# Nanobody substitutions at the FlbT interface

The target is FlbT, a flagellar biosynthesis repressor from Methylobacteriaceae. The binder is a 117-residue nanobody (VHH).

Target sequence: MSKSNHTKAFIRKGEVFFLNGALIRAHDSVNVEIMISDTFLLPSQIVSEDTAVSHLKKAYYFIQQMLIEPGFRNQWQNRLDDSLTSLPTETKNIIQEAVKANELQKLLSMIRHETKVDARPLN

Starting nanobody: EVQLVESGGGLVQPGGSLTLSCAASGFTVSSYTMAWYRQAPGKKRELVAFIPTDGVAMYMDSVKGRFTISRDNAKNSVYLQMNSLRAEDTAVYYCAARKSVHSPYSWGQGTLVTVSS

Predicted starting complex, target first:
């Protein structure tokens, strides 16, 4: 989803989403409207380490953790750099340039386009 | 039914060492991200160190080289070895566990570490 000023989402009970530095869990199902935000990840856009089996999905996870846990960014970036050695050079360079430019949100969106991380199947 | 019990806190002089332990039940520590957080009076709880399921430990900058997180799968326990302690390390230390980023942390009750001369 491209950057709009408003994002509407249905968050199911127990689901987790990220909004501007906070990782939030819904205790009840709720409809939300994100009216102004610098960064966010909807529940389906957040990947667990145990489901990130391909090299590109592992890279997604490490970039996600750089966003969610910025106090550990350098260590997450080291993990990312190690994981990129198995990717084609052009893909590695694109990812590394985006990380250097601190375009983590855009990078995650790009990688979702190339993989099955996108939430739009609601299963 | 996830339970975490911290122990090993106490009073220690600056430069001293202390080992914190966290006994886990209701899950296998190797299947969860295990973490130590701390909270000093009047401050937010902060992540000190953690070890994801793949075993690669990570540390906040101010404790690197001084603290070591480890786990013992046979004892289903996690440890924090704290060396070269400083006054700013004074806090209540919490063991925490989560299965994934989608899950809330489960928390222990905390153990107090006081670094004072």
């Amino acid at each position: 989803m491209s950057k709009s000023n408003h994002t509407k989402a249905f968050i199911r009970k127990g689901e987790v989403f990220f909004l501007n530095g906070a990782l939030i869990r819904a205790h009840d199902s709720v409809n939300v409207e994100i009216m102004i935000s610098d960064t966010f990840l909807l529940p389906s856009q957040i990947v667990s380490e145990d489901t990130a089996v391909s090299h590109l999905k592992k890279a997604y996870y490490f970039i996600q953790q750089m966003l969610i846990e910025p106090g550990f960014r350098n260590q997450w970036q080291n993990r990312l750099d190690d994981s990129l050695t198995s990717l084609p050079t052009e893909t590695k360079n694109i990812i590394q340039e985006a990380v250097k430019a601190n375009e983590l949100q855009k990078l995650l969106s790009m990688i979702r386009h190339e993989t099955k991380v996108d939430a739009r199947p609601l299963n | 039914e996830v339970q975490l019990v911290e122990s090993g806190g106490g009073l220690v002089q600056p430069g001293g060492s202390l080992t914190l332990s966290c006994a886990a039940s209701g899950f296998t520590v190797s299947s969860y991200t295990m973490a130590w957080y701390r909270q000093a009076p009047g401050k937010k709880r902060e992540l000190v160190a953690f070890i994801p399921t793949d075993g690669v430990a990570m540390y906040m900058d101010s404790v690197k080289g001084r603290f070591t997180i480890s786990r013992d799968n046979a004892k289903n326990s996690v440890y924090l070895q704290m060396n070269s302690l400083r006054a700013e390390d004074t806090a209540v230390y919490y063991c925490a566990a989560r299965k994934s980023v989608h899950s809330p942390y489960s928390w222990g009750q905390g153990t107090l570490v006081t670094v004072s001369s």

Numbering runs sequentially along each chain and follows no antibody scheme. The site on FlbT includes a largely helical stretch bearing Glu69, Phe72, Gln75, Trp76 and Arg79, a segment from Pro43 to Asp50, and the strand residues Val16, Leu23 and Arg25.

All structures and binding outcomes here are computed, not measured. Each mutant is built from and compared with the parent sequence, meaning the best design so far.

## 1. Positions 58 and 103

With phenylalanine in place of Met58 and aspartate in place of Ser103, the nanobody is predicted to bind worse than the parent sequence. Met58, in CDR2, nestles among the target's Phe72, Gln75, Trp76 and Arg79, while Ser103, in CDR3, has no stable partner. The mutant cannot be placed reliably on FlbT. A rigid ring may fit this patch less readily than flexible methionine.

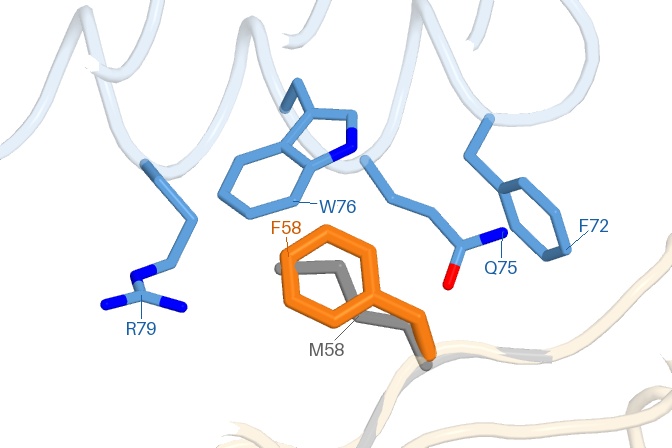
Phenylalanine (orange) in place of Met58 (gray), with target residues Phe72, Gln75, Trp76 and Arg79 (blue). These views use one predicted model apiece and draw its polar contacts as dashes; the description keeps to bonds found in a majority of the models.

## 2. Positions 52 and 102

By the model's reckoning, histidine in place of Pro52 and methionine in place of His102 make a far weaker binder than the parent sequence. Pro52, in CDR2, only grazes FlbT's Glu49 and Arg79. His102, in CDR3, lies against target Ile46 and Ser48 and hydrogen-bonds to the Ile46 backbone. Methionine's side chain cannot supply that bond, and losing proline may loosen CDR2, but the mutant's position is too uncertain to confirm either idea.

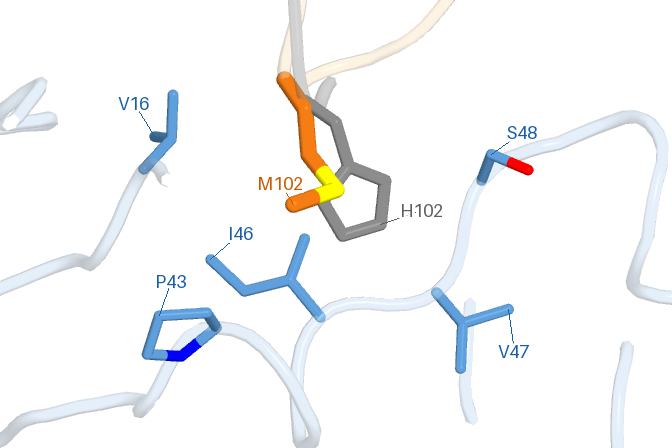
Methionine in place of His102, with target residues Val16, Pro43, Ile46 and Ser48.

## 3. Positions 102 and 104

The mutant with tyrosine in place of His102 and glutamate in place of Pro104 is a weaker predicted binder than the parent sequence. Pro104, in CDR3, rests against target Arg25, which glutamate could in principle pair with, yet no dependable complex emerges. Tyrosine may be too bulky to reproduce histidine's bond to the target backbone.

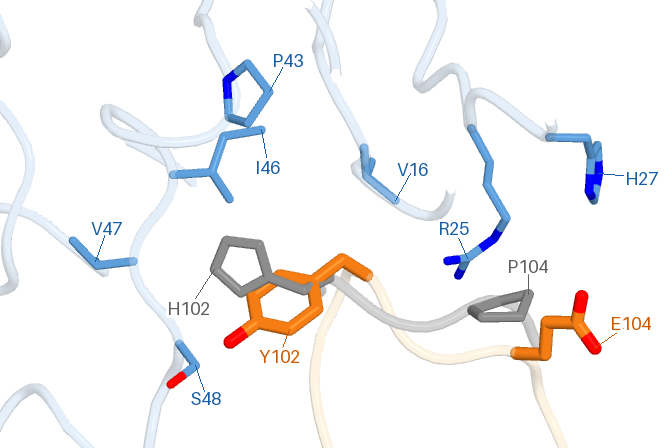
Tyrosine in place of His102 and glutamate in place of Pro104, with target residues including Arg25, Ile46 and Ser48.

## 4. Positions 56 and 58

For tyrosine in place of Val56 and asparagine in place of Met58, the computed effect on binding is strongly unfavorable. In the parent sequence, both CDR2 residues lean on target Arg79. The new contacts are unresolved, but short, polar asparagine seems ill suited to covering FlbT's Phe72 and Trp76 as methionine does.

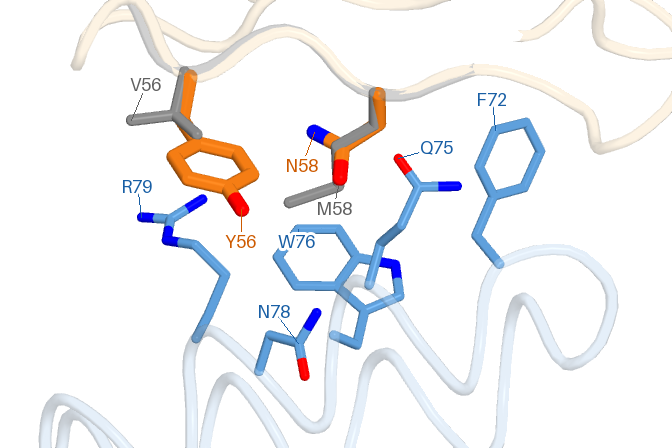
Tyrosine in place of Val56 and asparagine in place of Met58, overlaid on the parent's pose, with target residues including Phe72, Trp76 and Arg79.

## 5. Positions 102 and 103

With lysine in place of His102 and aspartate in place of Ser103, predicted binding improves greatly over the parent sequence. Lys102 keeps histidine's contact with target Ile46 and the hydrogen bond to its backbone, and adds a bond to the backbone of Pro43. Histidine's packing against target Ser48 goes, as does that of binder Val101 against Ile46.

Lysine's long chain ends in an amino group well suited to reaching backbone carbonyls. Asp103 finds no stable partner, so lysine is the likelier cause, although it is not tested alone. Both substitutions are carried forward.

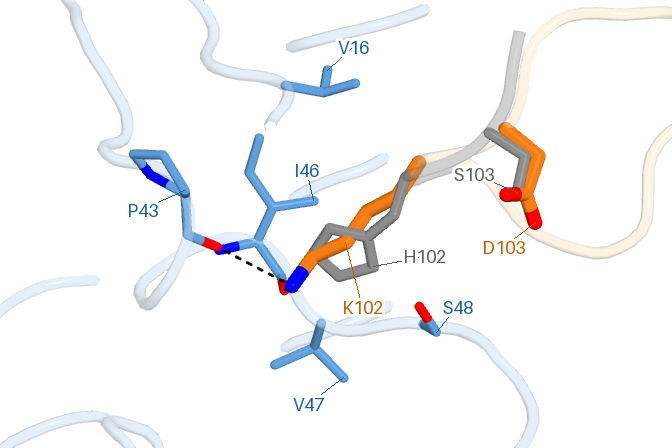
Lysine in place of His102 and aspartate in place of Ser103, with target residues Val16, Pro43, Ile46 and Ser48.

## 6. Positions 50 and 98

Putting valine in place of Phe50 and serine in place of Arg98 greatly weakens modelled binding. Phe50, in CDR2, meets the rings of target Phe72 and Trp76, which valine scarcely reaches. Arg98, in CDR3, forms a salt bridge with target Glu69, whereas serine merely brushes Ser48.

The nanobody shifts: its Tyr37 and Leu47 pick up Glu69, and its Thr53 gains a backbone hydrogen bond with Glu49, but Lys102 loses hold of Pro43 and Ile46. The new contacts apparently fail to repay the losses.

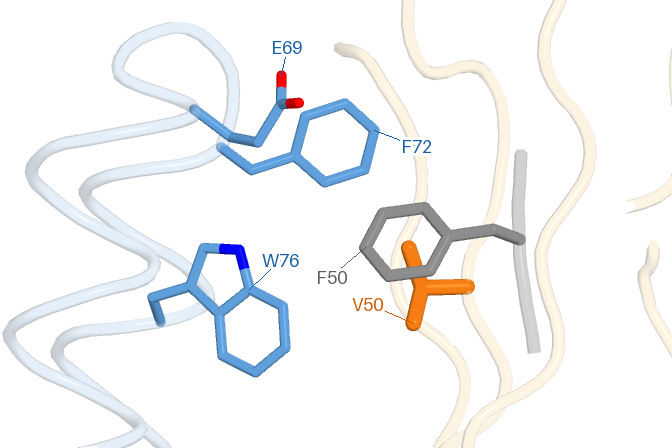
Valine in place of Phe50, with target residues Glu69, Phe72 and Trp76.

## 7. Positions 99 and 102

With arginine in place of Lys99 and tyrosine in place of Lys102, FlbT is expected to be bound far less well than by the parent sequence. Lys99, in CDR3, has only a glancing contact with target Glu49, and arginine preserves its charge. No clear binding mode is found. Suspicion falls mainly on tyrosine, which is unlikely to bridge the target's Pro43 and Ile46 carbonyls.

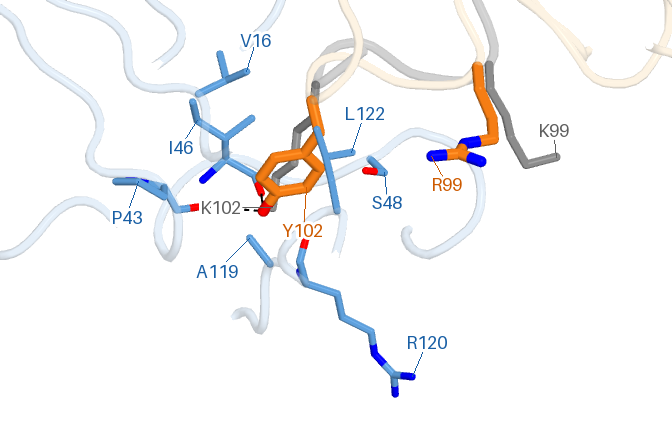
Arginine in place of Lys99 and tyrosine in place of Lys102, with target residues including Pro43, Ile46 and Ser48.

## 8. Positions 59 and 102

The model rates the mutant with arginine in place of Tyr59 and methionine in place of Lys102 a much weaker binder than the parent sequence. Its placement is uncertain. Tyr59, in CDR2, makes a backbone hydrogen bond with target Gln75, which says little about the side chain needed. Methionine resembles lysine in shape but lacks the amino group, suggesting that nonpolar contact alone is insufficient at 102.

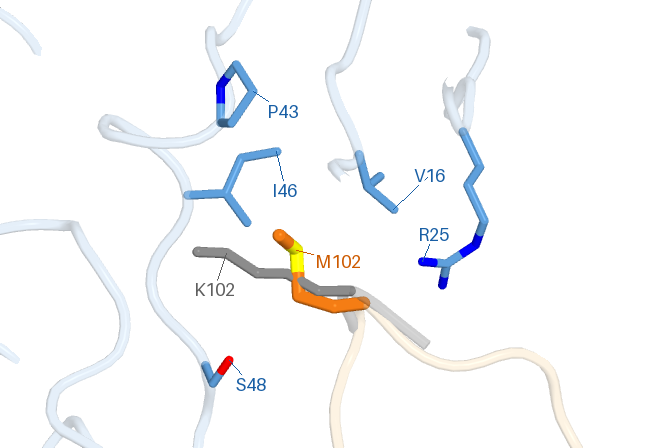
Methionine in place of Lys102, with target residues including Val16, Pro43 and Ile46.

## 9. Positions 54 and 100

The mutant carrying serine in place of Asp54 and tyrosine in place of Ser100 is a far weaker predicted binder than the parent sequence. Asp54, in CDR2, forms a salt bridge with target Arg79, and Ser100, in CDR3, hydrogen-bonds to target Ser48. Serine removes the charge and tyrosine may crowd the interface, though there is no trustworthy structure to show it.

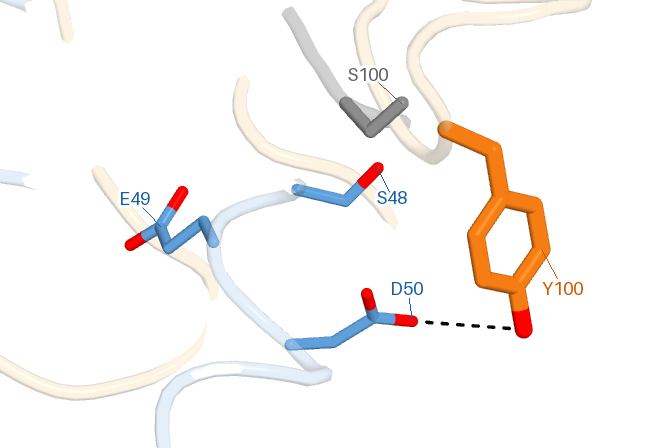
Tyrosine in place of Ser100, with target residues Ser48, Glu49 and Asp50.

## 10. Positions 100 and 102

For isoleucine in place of Ser100 and glutamate in place of Lys102, the predicted effect on binding is very unfavorable. The mutant settles into no definite orientation. Isoleucine lacks the hydroxyl that bonds to target Ser48, and glutamate would bring negative charge toward the target's Pro43 and Ile46 carbonyls. Either could account for the loss.

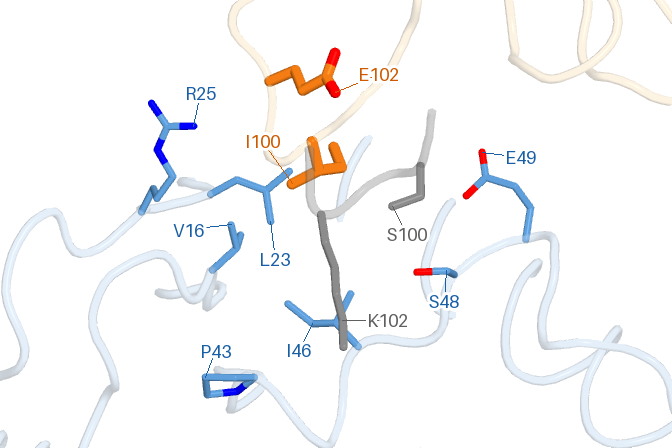
Isoleucine in place of Ser100 and glutamate in place of Lys102, overlaid on the parent's pose, with target residues including Pro43, Ile46 and Ser48.

## 11. Positions 56 and 100

With glutamine in place of Val56 and threonine in place of Ser100, computed binding improves relative to the parent sequence. Valine simply rests against target Arg79. Glutamine retains that contact and adds both side-chain and backbone hydrogen bonding to it. Thr100 trades serine's hydrogen bond to target Ser48 for packing against the same residue.

The fuller engagement of Arg79 is a plausible source of the gain, but threonine's share cannot be separated. Both substitutions join the parent sequence.

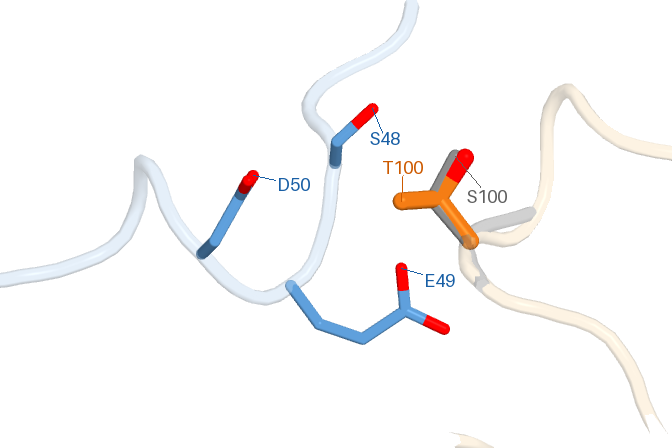
Threonine in place of Ser100, with target residues Ser48, Glu49 and Asp50.

## 12. Positions 98 and 104

Introducing serine in place of Arg98 and leucine in place of Pro104 sharply weakens predicted binding. Pro104 now only skims target Arg25, while Arg98 still pairs with Glu69. The mutant's contacts cannot be assigned, but the loss of this salt bridge, shared with mutant 6, is a likely contributor.

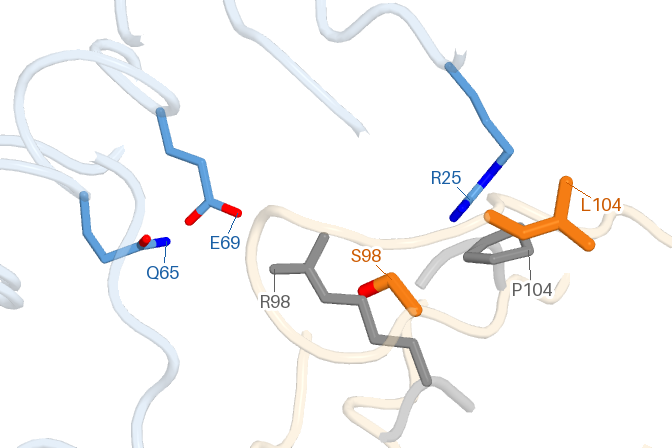
Serine in place of Arg98 and leucine in place of Pro104, with target residues Arg25, Gln65 and Glu69.

## 13. Positions 50 and 54

With isoleucine in place of Phe50 and tyrosine in place of Asp54, the target is expected to be bound much worse than by the parent sequence. The substitutions remove both the ring facing FlbT's Phe72 and Trp76 and the charge paired with Arg79. No convincing complex results, perhaps because CDR2 gives up nonpolar and electrostatic support together.

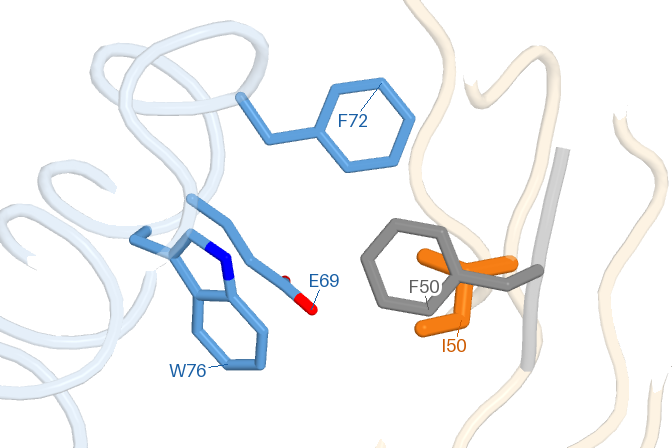
Isoleucine in place of Phe50, with target residues Glu69, Phe72 and Trp76.

## 14. Positions 33 and 58

According to the model, lysine in place of Thr33 and glutamine in place of Met58 give a far weaker binder than the parent sequence. Thr33, in CDR1, has only marginal contact with target Glu49, whereas Lys33 forms a salt bridge with Glu69. Binder Met60 also gains contact with Phe72.

However, Gln58 reaches only target Phe72 and Gln75, giving up Trp76 and Arg79, and binder Gln56 no longer lies against Arg79. The lost packing appears to outweigh the added salt bridge.

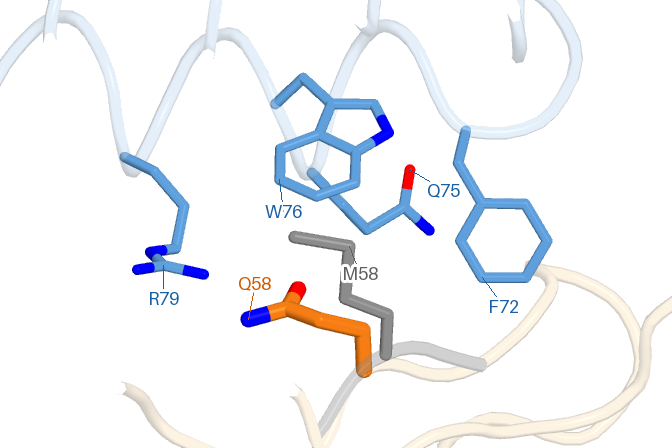
Glutamine in place of Met58, with target residues Phe72, Gln75, Trp76 and Arg79.

## 15. Positions 58 and 101

The mutant with valine in place of Met58 and asparagine in place of Val101 is a much weaker modelled binder than the parent sequence. Its binding geometry is undetermined. Valine is nonpolar but probably too short to span methionine's patch from target Phe72 to Arg79. Val101, in CDR3, makes a backbone hydrogen bond with target Glu49, which leaves asparagine's effect unexplained.

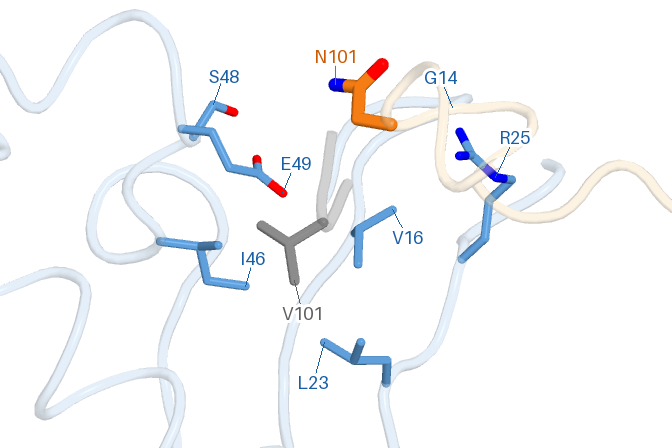
Asparagine in place of Val101, overlaid on the parent's pose, with target residues including Ile46, Ser48 and Glu49.

## 16. Positions 50 and 104

For lysine in place of Phe50 and aspartate in place of Pro104, the predicted effect on binding is roughly neutral. Lys50 loses target Trp76 but stays against Phe72 and forms a salt bridge with Glu69. Asp104 turns proline's faint contact with target Arg25 into another salt bridge, and binder Met60 comes to rest on Phe72. These gains may offset the missing ring. The parent sequence is retained.

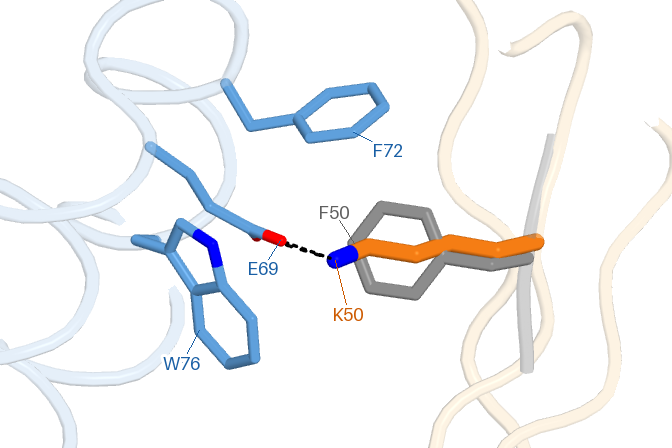
Lysine in place of Phe50, with target residues Glu69, Phe72 and Trp76.

## 17. Positions 59 and 100

With arginine in place of Tyr59 and histidine in place of Thr100, predicted binding deteriorates greatly relative to the parent sequence. The original residues provide a backbone hydrogen bond with target Gln75 and packing against Ser48, respectively. The mutant cannot be positioned with confidence. Histidine may be too large beside Ser48, but Arg59, also present in mutant 8, could be responsible.

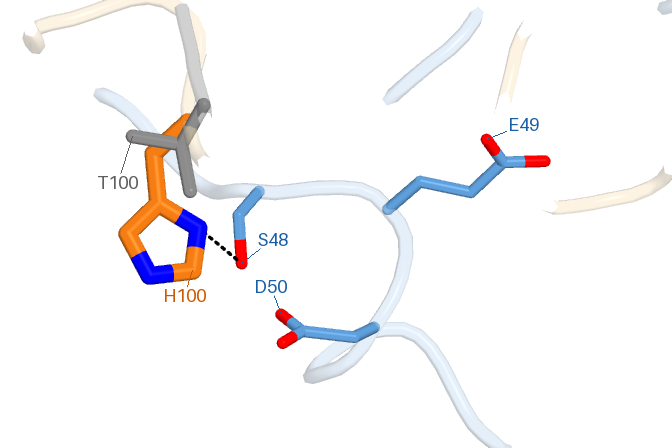
Histidine in place of Thr100, with target residues Ser48, Glu49 and Asp50.

## What FlbT wants from a binder

The best design is mutant 11, which carries Gln56, Thr100, Lys102 and Asp103. It is predicted to bind far better than the starting nanobody, with a confidently modelled interface.

Final sequence: EVQLVESGGGLVQPGGSLTLSCAASGFTVSSYTMAWYRQAPGKKRELVAFIPTDGQAMYMDSVKGRFTISRDNAKNSVYLQMNSLRAEDTAVYYCAARKTVKDPYSWGQGTLVTVSS

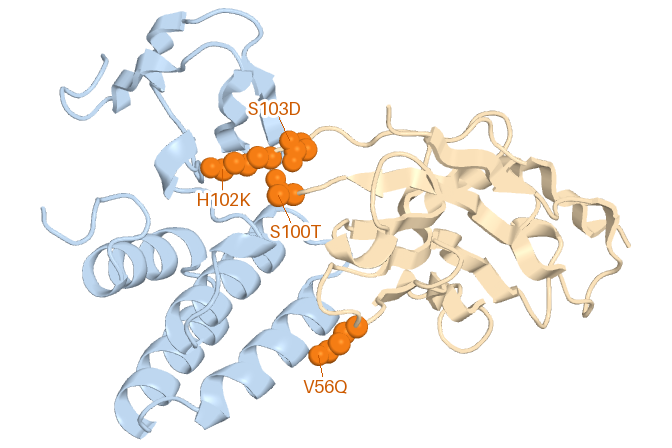
The whole final complex, with FlbT in pale blue, the nanobody in pale orange and the side chains that differ from the start as orange spheres.

On the helical stretch, the predictions favor nonpolar cover for target Phe72 and Trp76, supplied by binder Leu47, Phe50, Pro52 and the long, flexible Met58. Around it they favor matched polar partners: Asp54 and Gln56 for target Arg79, and Arg98 for Glu69. On the Pro43 to Asp50 segment, they favor lysine at binder position 102 to reach the backbone, a small serine or threonine at 100 beside Ser48, and Val101's backbone bond with Glu49.

Because the substitutions come in pairs, individual preferences remain inferences. The predictions argue against aromatic, short or polar replacements for Met58, larger residues at 100, methionine, tyrosine or glutamate at 102, and removal of the charge at 54 or 98. At 50 they disfavor valine and isoleucine, while lysine is tolerated alongside Asp104, where new salt bridges appear to compensate.